The target was an endonuclease domain-containing protein from Dialister: MIKNRPPVHPLLAERARYMRSHMTPEEKHLWYDFLKTCGYKFNRQYVLGTYIVDFYSPELKLIIEVDGRQHYDEEAREYDARRTAYAESFGLTVFRITNEQIHKNFPACCTIIKDMMEERYYLILSEDRKN

The starting antibody Fv, numbered sequentially along each chain, was: VH: QVQLVQSGAEVKKPGASVKVSCKASGYTFTDDFINWVRQAPGQGLEWMGEIDFISGATYYDEKFQGRVTMTRDTSISTAYMELSRLRSDDTAVYYCARALGAEPIGFDYWGQGTTVTVSS VL: DIQMTQSPSFLSASVGDRVTITCRASQSISDYVAWYQQKPEKAPKRLIYKASNLESGVPSRFSGSGSGTEFTLTISSLQPEDFATYYCQQLYYIPLTFGQGTKLEIK

In silico complex, binder last:
């Protein structure tokens, strides 16, 4: 699915395995109450090169990140930009939501993600037909 | 602007424990792995272990397993390293160091170091 | 455990010299190596990450290279302020071991 995927880094594989069994409350909420049964396959804590991403759908080429930061500074923005650019280099799209958004308005988060998943699905179908 | 500020120097007797703190200043720990590295006088750097600040997961060098405990308090952006049953060869400067996210690219910020002296 | 062996352990050189420090890993670690500079009484400072990437703010006379088991740190034109001890570190698997260090003196 991912073109030219790097080999899985062994340290990150071990960390990802632990993270899957020790998800944050917000990650658990999003996973169990929406993504697990949303109609598309998502992998939790997926190793992509030198990063571990929270949720990845191969079919949709979509990454969903749950950000635990309570504030953003320039370093945080640069870090997120670097992660996004790296994922985009593999043809993936990144969508980020905050812990606060999940806490305060979970139904809105699910609606936005669902619309995005449908948009991604039809875009990918369109690309496949051209090829 | 990012600084890691460690607790002050400690003098301990053999058999005691020490707990060193490492507080983020100028930003808040989030996706960081906080690593602990020590350096005995005139010696090189020795990696002790790491803690995933968000999950609390710890990974220790086997040499320290059973004597070291790494913890954190997310509400005050502080990581802790506790070393028990101290011996004279635990005399060292203890550093905390930040790995931003899970990226295996090393430590971009280091604390100032905490000198721990173990003497009878 | 992955051992990192630095050579030389001690190096004396003149200002303006080209200096090369080598680090060898006991197994292939791809390019997961970082290099640090430590001055007396100071915490280490990262110079290079992922074998060849120069840290922001580090002078361009510093460079890194290597992949697999052999890695080098090069200072193209040694300056007086480069007197320090240099360490490599592997980031491939725990424990995240350091080399034993190379103490660089300026003549």
């Amino acid at each position: 699915m991912i073109k030219n995927r790097p080999p899985v880094h062994p340290l990150l594989a071990e960390r990802a395995r632990y993270m899957r069994s020790h998800m944050t409350p917000e990650e658990k909420h999003l996973w169990y109450d929406f993504l697990k049964t949303c109609g598309y396959k998502f992998n939790r804590q997926y190793v992509l090169g030198t990063y571990i991403v929270d949720f990845y759908s191969p079919e949709l080429k979509l990454i969903i990140e749950v950000d635990g930061r309570q504030h953003y500074d320039e370093e945080a923005r640069e870090y997120d930009a670097r992660r996004t650019a790296y994922a985009e280099s593999f043809g993936l799209t990144v969508f980020r939501i905050t812990n606060e958004q999940i806490h305060k308005n979970f139904p809105a988060c699910c609606t936005i993600i669902k619309d995005m998943m449908e948009e991604r699905y039809y875009l990918i179908l369109s690309e496949d037909r051209k090829n | 602007q990012v600084q890691l500020v460690q607790s002050g120097a400690e003098v301990k007797k053999p058999g005691a424990s020490v707990k060193v703190s490492c507080k983020a200043s100028g930003y808040t720990f989030t996706d960081d792995f906080i690593n602990w590295v020590r350096q005995a006088p005139g010696q090189g750097l020795e990696w002790m272990g790491e803690i995933d600040f968000i999950s609390g997961a710890t990974y220790y060098d086997e040499k320290f397993q059973g004597r070291v405990t790494m913890t954190r308090d997310t509400s005050i952006s502080t990581a802790y390293m506790e070393l028990s049953r101290l011996r004279s060869d635990d005399t060292a400067v203890y550093y905390c160091a930040r790995a931003l996210g899970a990226e295996p690219i090393g430590f971009d910020y280091w604390g100032q170091g905490t000198t721990v002296t173990v003497s009878s | 455990d992955i051992q990192m062996t630095q050579s030389p352990s001690f190096l004396s050189a003149s200002v303006g010299d080209r200096v090369t420090i080598t680090c060898r890993a006991s197994q292939s670690i791809s390019d997961y190596v970082a290099w640090y500079q430590q001055k007396p009484e100071k915490a280490p400072k990262r110079l290079i990450y992922k074998a060849s990437n120069l840290e922001s703010g580090v002078p361009s006379r510093f460079s890194g290279s290597g992949s697999g088991t052999e890695f080098t740190l090069t200072i193209s034109s040694l300056q007086p302020e480069d007197f320090a001890t240099y360490y490599c570190q592997q980031l491939y698997y725990i424990p995240l071991t350091f080399g034993q260090g190379t103490k660089l003196e300026i003549k």

All structures and binding outcomes here were estimated by computation, and none was measured.

The first mutant combined heavy-chain R98L with light-chain Y92L. Arg98 had formed a salt bridge with target Glu75, and Tyr92 had rested against target Pro10. Predicted affinity went down, and the starting design remained the baseline. The complex could not be modelled reliably, so loss of the charge pair was only a possible cause.

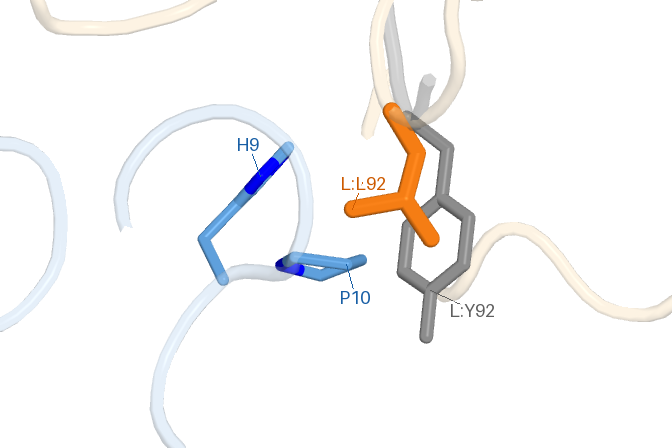
Light-chain Y92L is overlaid on the earlier pose near target His9 and Pro10, with the old side chain gray, the new one orange and target residues blue. Throughout, dashed lines are the polar contacts of just the one model drawn; only those that persist from model to model count as bonds in the text.

Light-chain I94F replaced a CDR-L3 isoleucine that only grazed target Leu11 and Glu14. This mutant was predicted to perform far better and became the baseline. Phe94 lay against target Leu11, Glu14 and Arg15, suggesting that the ring covered a stretch of helix that isoleucine could scarcely reach. Even charged residues offer a ring nonpolar surface along their carbon stems.

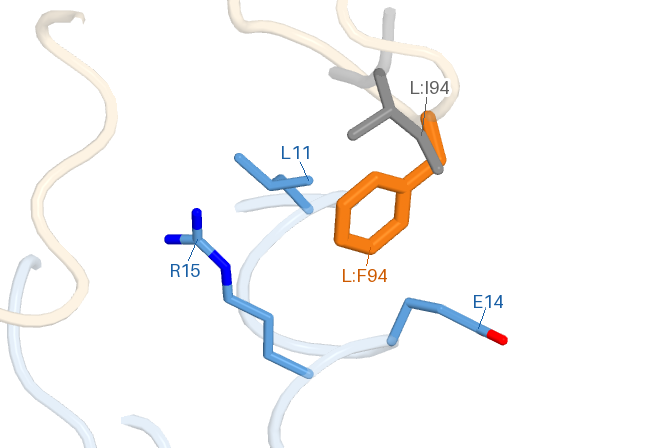
Light-chain I94F is shown with target Leu11, Glu14 and Arg15.

Heavy-chain A102Q lengthened a CDR-H3 alanine that touched target Leu12 and Ile52 and hydrogen-bonded through its backbone to Arg15. In silico, affinity was about the same, and the replacement was not kept. Gln102 added hydrogen bonds to target Tyr79, Arg83 and the Ile52 backbone, while heavy-chain Leu100 lost contact with Tyr79. That loss, or the cost of stripping water from an amide, may have offset the gains.

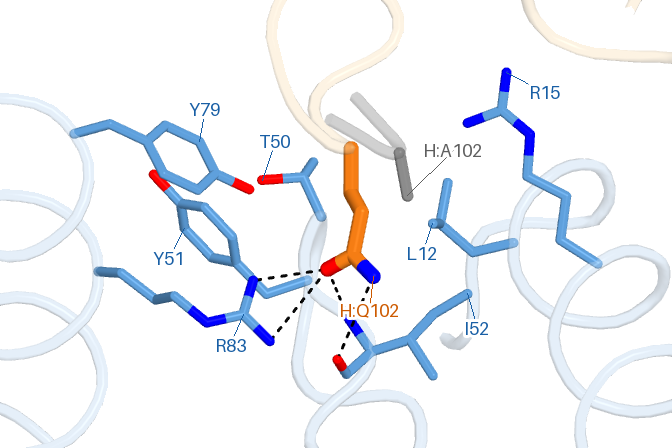
Heavy-chain A102Q is shown with target Arg15, Ile52, Tyr79 and Arg83.

Heavy-chain A102P changed the same alanine, alongside light-chain Y93S, which removed a tyrosine touching target Pro10 and hydrogen-bonded to Glu14. Modelled engagement waned, and both were dropped. Pro102 kept the backbone bond to target Arg15 but lay against Thr50 and Tyr51, while Ser93 only brushed target Leu11. Either a stiffened loop or the missing ring could have been responsible.

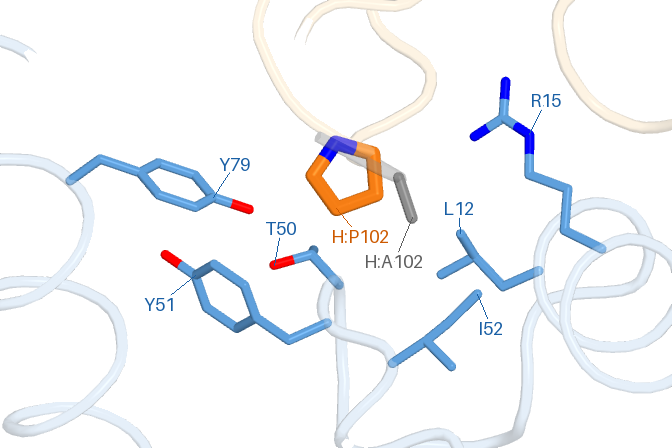
Heavy-chain A102P is shown with target Arg15, Thr50, Tyr51 and Ile52.

Light-chain Y93R altered only that tyrosine beside target Pro10 and Glu14. Predicted affinity stayed about the same, as did the choice of baseline. Arg93 kept the Pro10 contact but formed no salt bridge with Glu14, so the tyrosine's hydrogen bond appeared dispensable.

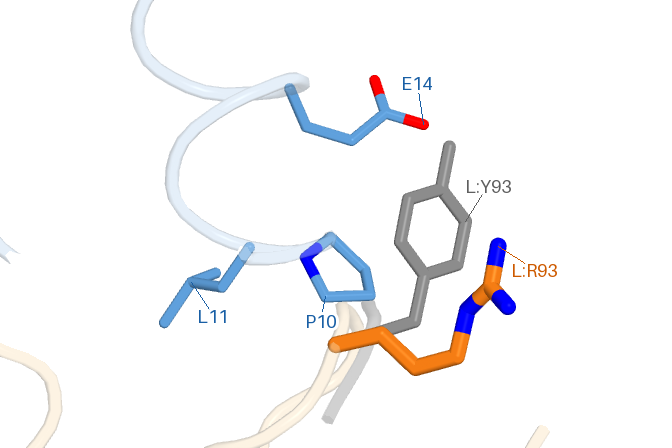
Light-chain Y93R is shown with target Pro10, Leu11 and Glu14.

Light-chain L91N put an amide in place of a leucine that scarcely reached target His9 and Leu11. The mutant was computed to perform on par with the baseline and was not retained. Asn91 stayed equally peripheral, which probably explained the tolerance for a polar group.

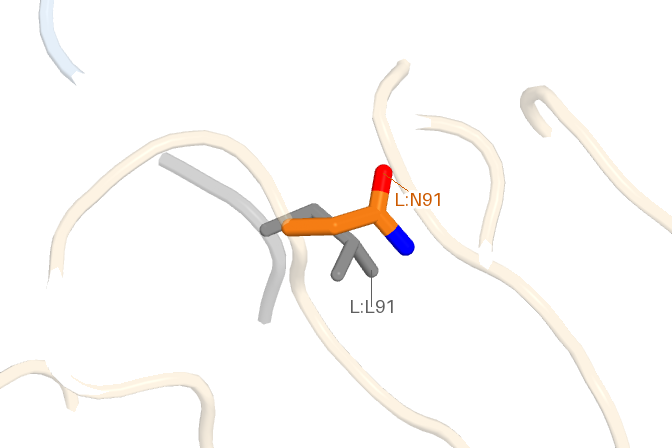
Light-chain L91N is shown with no target residue close enough to draw.

Light-chain Y32L replaced the CDR-L1 tyrosine resting on target His9. The replacement was expected to lower affinity, so Tyr32 stayed. Leu32 still touched His9, leaving no lost contact to explain the decline, though a flat ring may suit histidine better than a branched side chain does.

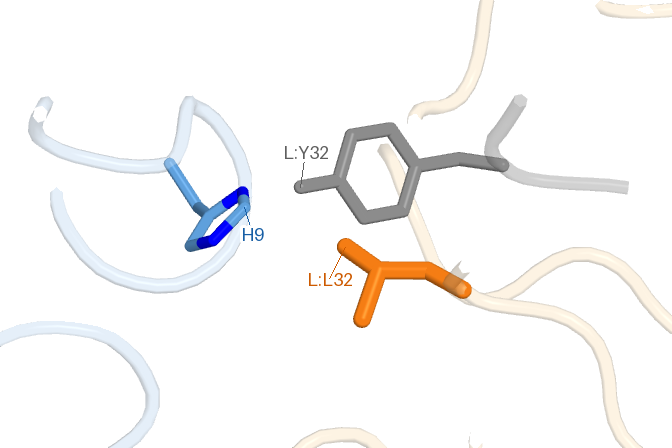
Light-chain Y32L is shown with target His9.

Heavy-chain T28S and L100F came together. Thr28 had skimmed target Asp73, and Leu100 had leaned on target Tyr79. Predicted engagement intensified, and the pair entered the baseline. Ser28 met target His71, and Phe100 spanned target Glu75 and Tyr79. Heavy-chain Thr30 also gained contact with target His71 and Ala76. Broader coverage of the helix or a closer seating of CDR-H1 could have helped, but the two effects were not separated.

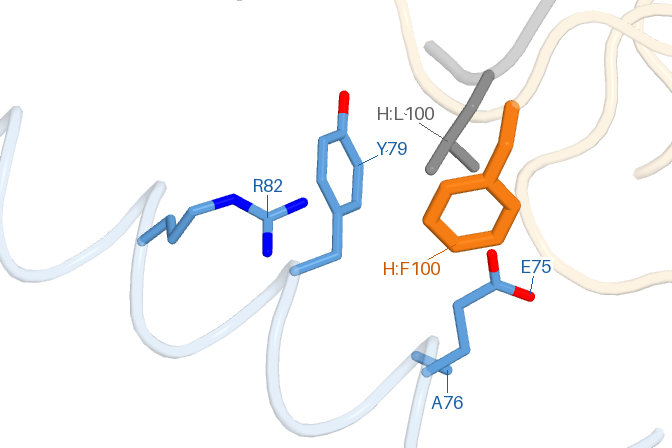
Heavy-chain L100F is shown with target Glu75, Ala76, Tyr79 and Arg82.

Heavy-chain T30D and F33M altered CDR-H1, where Thr30 touched target Arg69, His71 and Ala76, and Phe33 lay on target Arg15. Predicted affinity went down, and neither was kept. Yet Asp30 hydrogen-bonded to target Gln70 and His71, and Met33 reached target Met19 as well as Arg15. Partly burying a carboxylate, or removing a ring from beside arginine, may have cost more than these contacts returned.

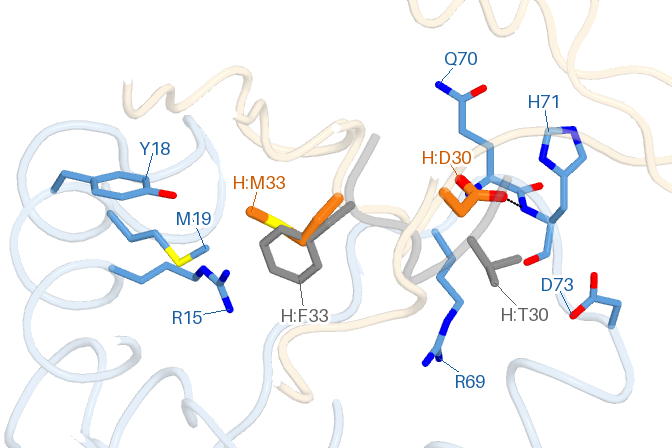
Heavy-chain T30D and F33M are shown with target Arg15, Met19, Arg69, Gln70 and His71.

Light-chain Y92S shortened a tyrosine that touched target His9 and Pro10 and shared a backbone hydrogen bond with Leu11. In the model, the mutant performed on par with the baseline, which was retained. Ser92 lost the ring contacts but preserved the backbone bond, apparently the more important feature. That tolerance also hinted that heavy-chain R98L had been the liability in the first mutant.

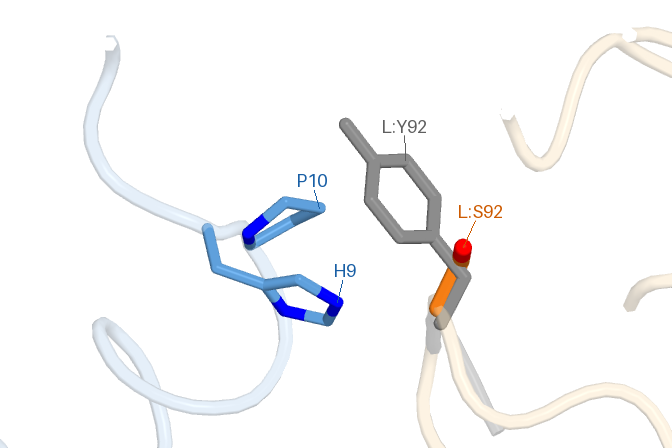
Light-chain Y92S is shown with target His9 and Pro10.

Heavy-chain T30H and E103L replaced the threonine beside target Arg69, His71 and Ala76 and a glutamate against target Thr50. In silico, they left affinity essentially unaltered and were not carried forward. His30 exchanged target His71 for Glu75 and a hydrogen bond to Asp73, while Leu103 still met Thr50. The contacts gained and lost may simply have balanced.

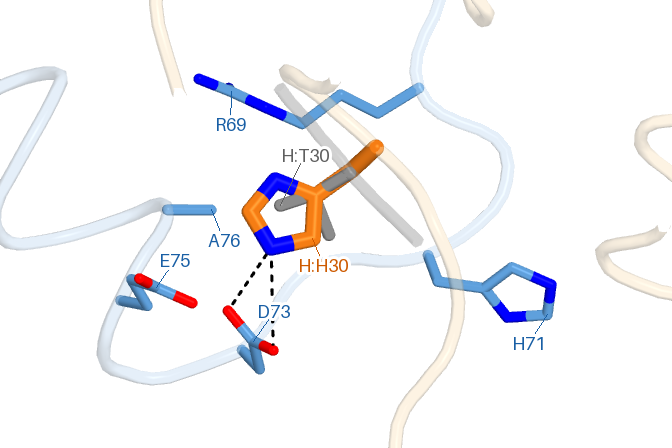
Heavy-chain T30H is shown with target Arg69, His71, Asp73, Glu75 and Ala76.

Heavy-chain F33Q removed the ring on target Arg15, and light-chain Y92G removed the ring on target His9 and Pro10. Modelled engagement waned sharply, and the baseline stood. Both new residues made only glancing contact, and Gly92 lacked the backbone bond to target Leu11. Since serine had been tolerated there, the likely causes were glycine's flexibility, the loss of Phe33, or both.

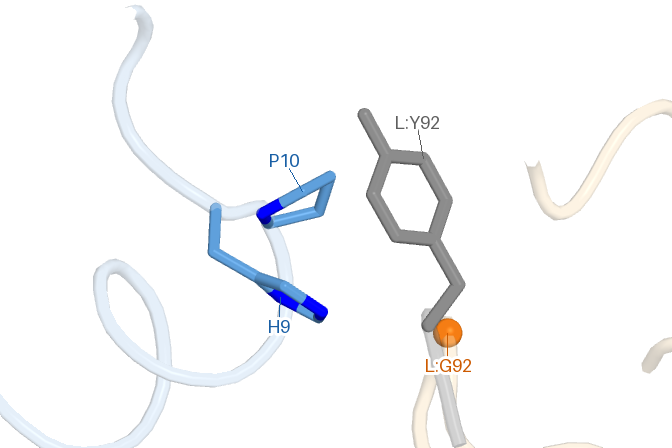
Light-chain Y92G is shown with target His9 and Pro10.

Heavy-chain T58A was paired with heavy-chain A102S. Thr58 had hardly reached target Tyr18, while the Ala102 backbone bonded to target Arg15 and Tyr79. Predicted affinity went up, making this mutant the baseline. Ser102 kept those bonds and added others to target Tyr79 and the Thr50 backbone, so a small hydroxyl plausibly suited the site. Ala58 remained marginal, but neighbouring heavy-chain Ala57 gained contact with target Met19 and His22, and T58A could have contributed too.

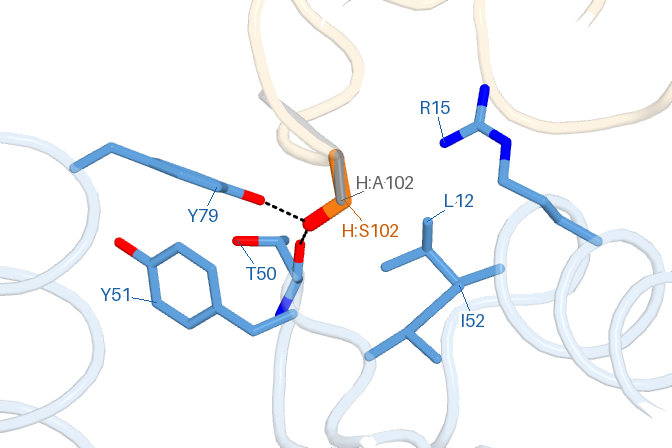
Heavy-chain A102S is shown with target Arg15, Thr50 and Tyr79.

Heavy-chain S28T and S102F enlarged the serine on target His71 and the serine bonded to target Arg15, Thr50 and Tyr79. The mutant was predicted to perform far worse than the baseline and was set aside. Phe102 reached target Met19, Tyr51 and Ile52 but forfeited the hydroxyl's bonds. Thr28 shifted to target Arg69, Asp73 and Ala76, and heavy-chain Asp31 lost its salt bridge to Arg69. The added bulk may have displaced the loops from their polar partners.

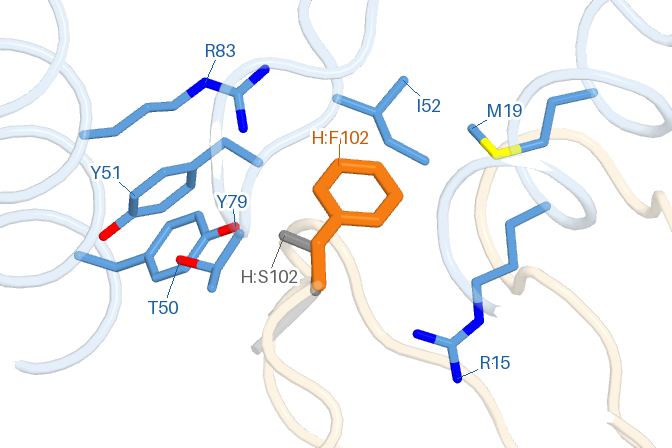
Heavy-chain S102F is shown with target Met19, Thr50, Tyr51, Ile52 and Tyr79.

Heavy-chain A58M and G101Y enlarged residues that only brushed target Tyr18 and Tyr79, respectively. The pair was expected to lower affinity greatly and was not kept. Met58 remained peripheral, whereas Tyr101 settled on Tyr79. Heavy-chain Asp31 lost both its own Tyr79 contact and its salt bridge to target Arg69. The new ring may have crowded CDR-H1, or CDR-H3 may have needed a backbone shape favored by glycine.

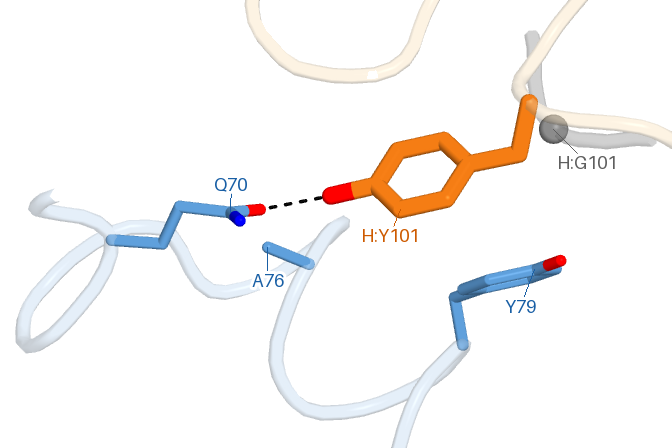
Heavy-chain G101Y is shown with target Gln70, Ala76 and Tyr79.

Heavy-chain Y59R and E103V replaced a tyrosine against target Glu14 and Tyr18 and a glutamate that hydrogen-bonded to target Tyr51 and paired with Arg82. Computed engagement waned, leaving the baseline unchanged. Arg59 kept the tyrosine's partners and added a salt bridge to Glu14, while Val103 touched target Thr50 and Tyr51 without polar bonds. Leucine had been tolerated at 103 when the glutamate showed no such bonds, so their loss here, valine's branching or the missing Tyr59 ring could each have mattered.

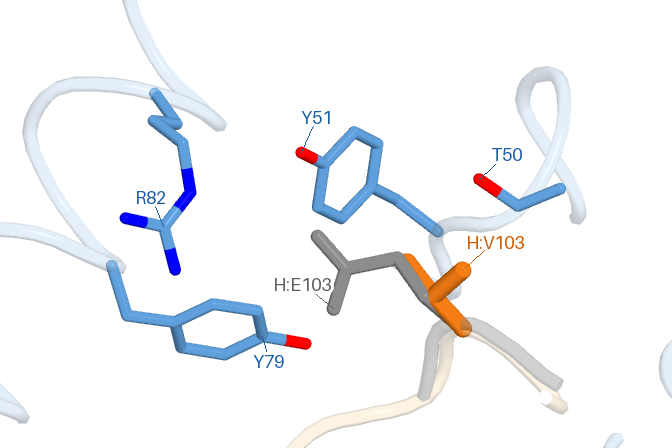
Heavy-chain E103V is shown with target Thr50, Tyr51, Tyr79 and Arg82.

The best design carried light-chain I94F and heavy-chain T28S, T58A, L100F and A102S. It had a confidently modelled interface and was predicted to bind far better than the start: VH: QVQLVQSGAEVKKPGASVKVSCKASGYSFTDDFINWVRQAPGQGLEWMGEIDFISGAAYYDEKFQGRVTMTRDTSISTAYMELSRLRSDDTAVYYCARAFGSEPIGFDYWGQGTTVTVSS VL: DIQMTQSPSFLSASVGDRVTITCRASQSISDYVAWYQQKPEKAPKRLIYKASNLESGVPSRFSGSGSGTEFTLTISSLQPEDFATYYCQQLYYFPLTFGQGTKLEIK

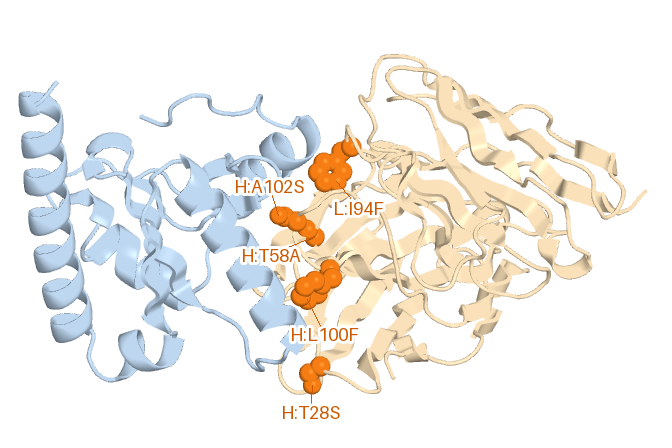
The final complex is shown with the target pale blue, the binder pale orange and side chains that differ from the start as orange spheres.

Against this target, the predictions favored aromatic cover from His9 to Tyr18. The clearest evidence was for light-chain Phe94 along the helix and light-chain Tyr32 on His9, with heavy-chain Phe33 on Arg15 supported only by paired replacements. Around target Thr50, Glu75 and Tyr79, they favored a heavy-chain loop with a ring at 100, glycine at 101 and a small hydroxyl at 102, accompanied by Ser28 near target His71, again on paired evidence. The best model also held salt bridges from heavy-chain Asp31, Arg98 and Glu103 to target Arg69, Glu75 and Arg82, respectively.

Light-chain 91, 92 and 93 each tolerated a polar replacement, though the backbone bond from 92 to target Leu11 appeared worth preserving. The predictions disfavored mutants with rings at heavy-chain 101 or 102, proline at 102, a nonaromatic residue at heavy-chain 33, or glycine at light-chain 92. Added hydrogen bonds or salt bridges did not reliably improve predicted binding when established contacts were given up for them.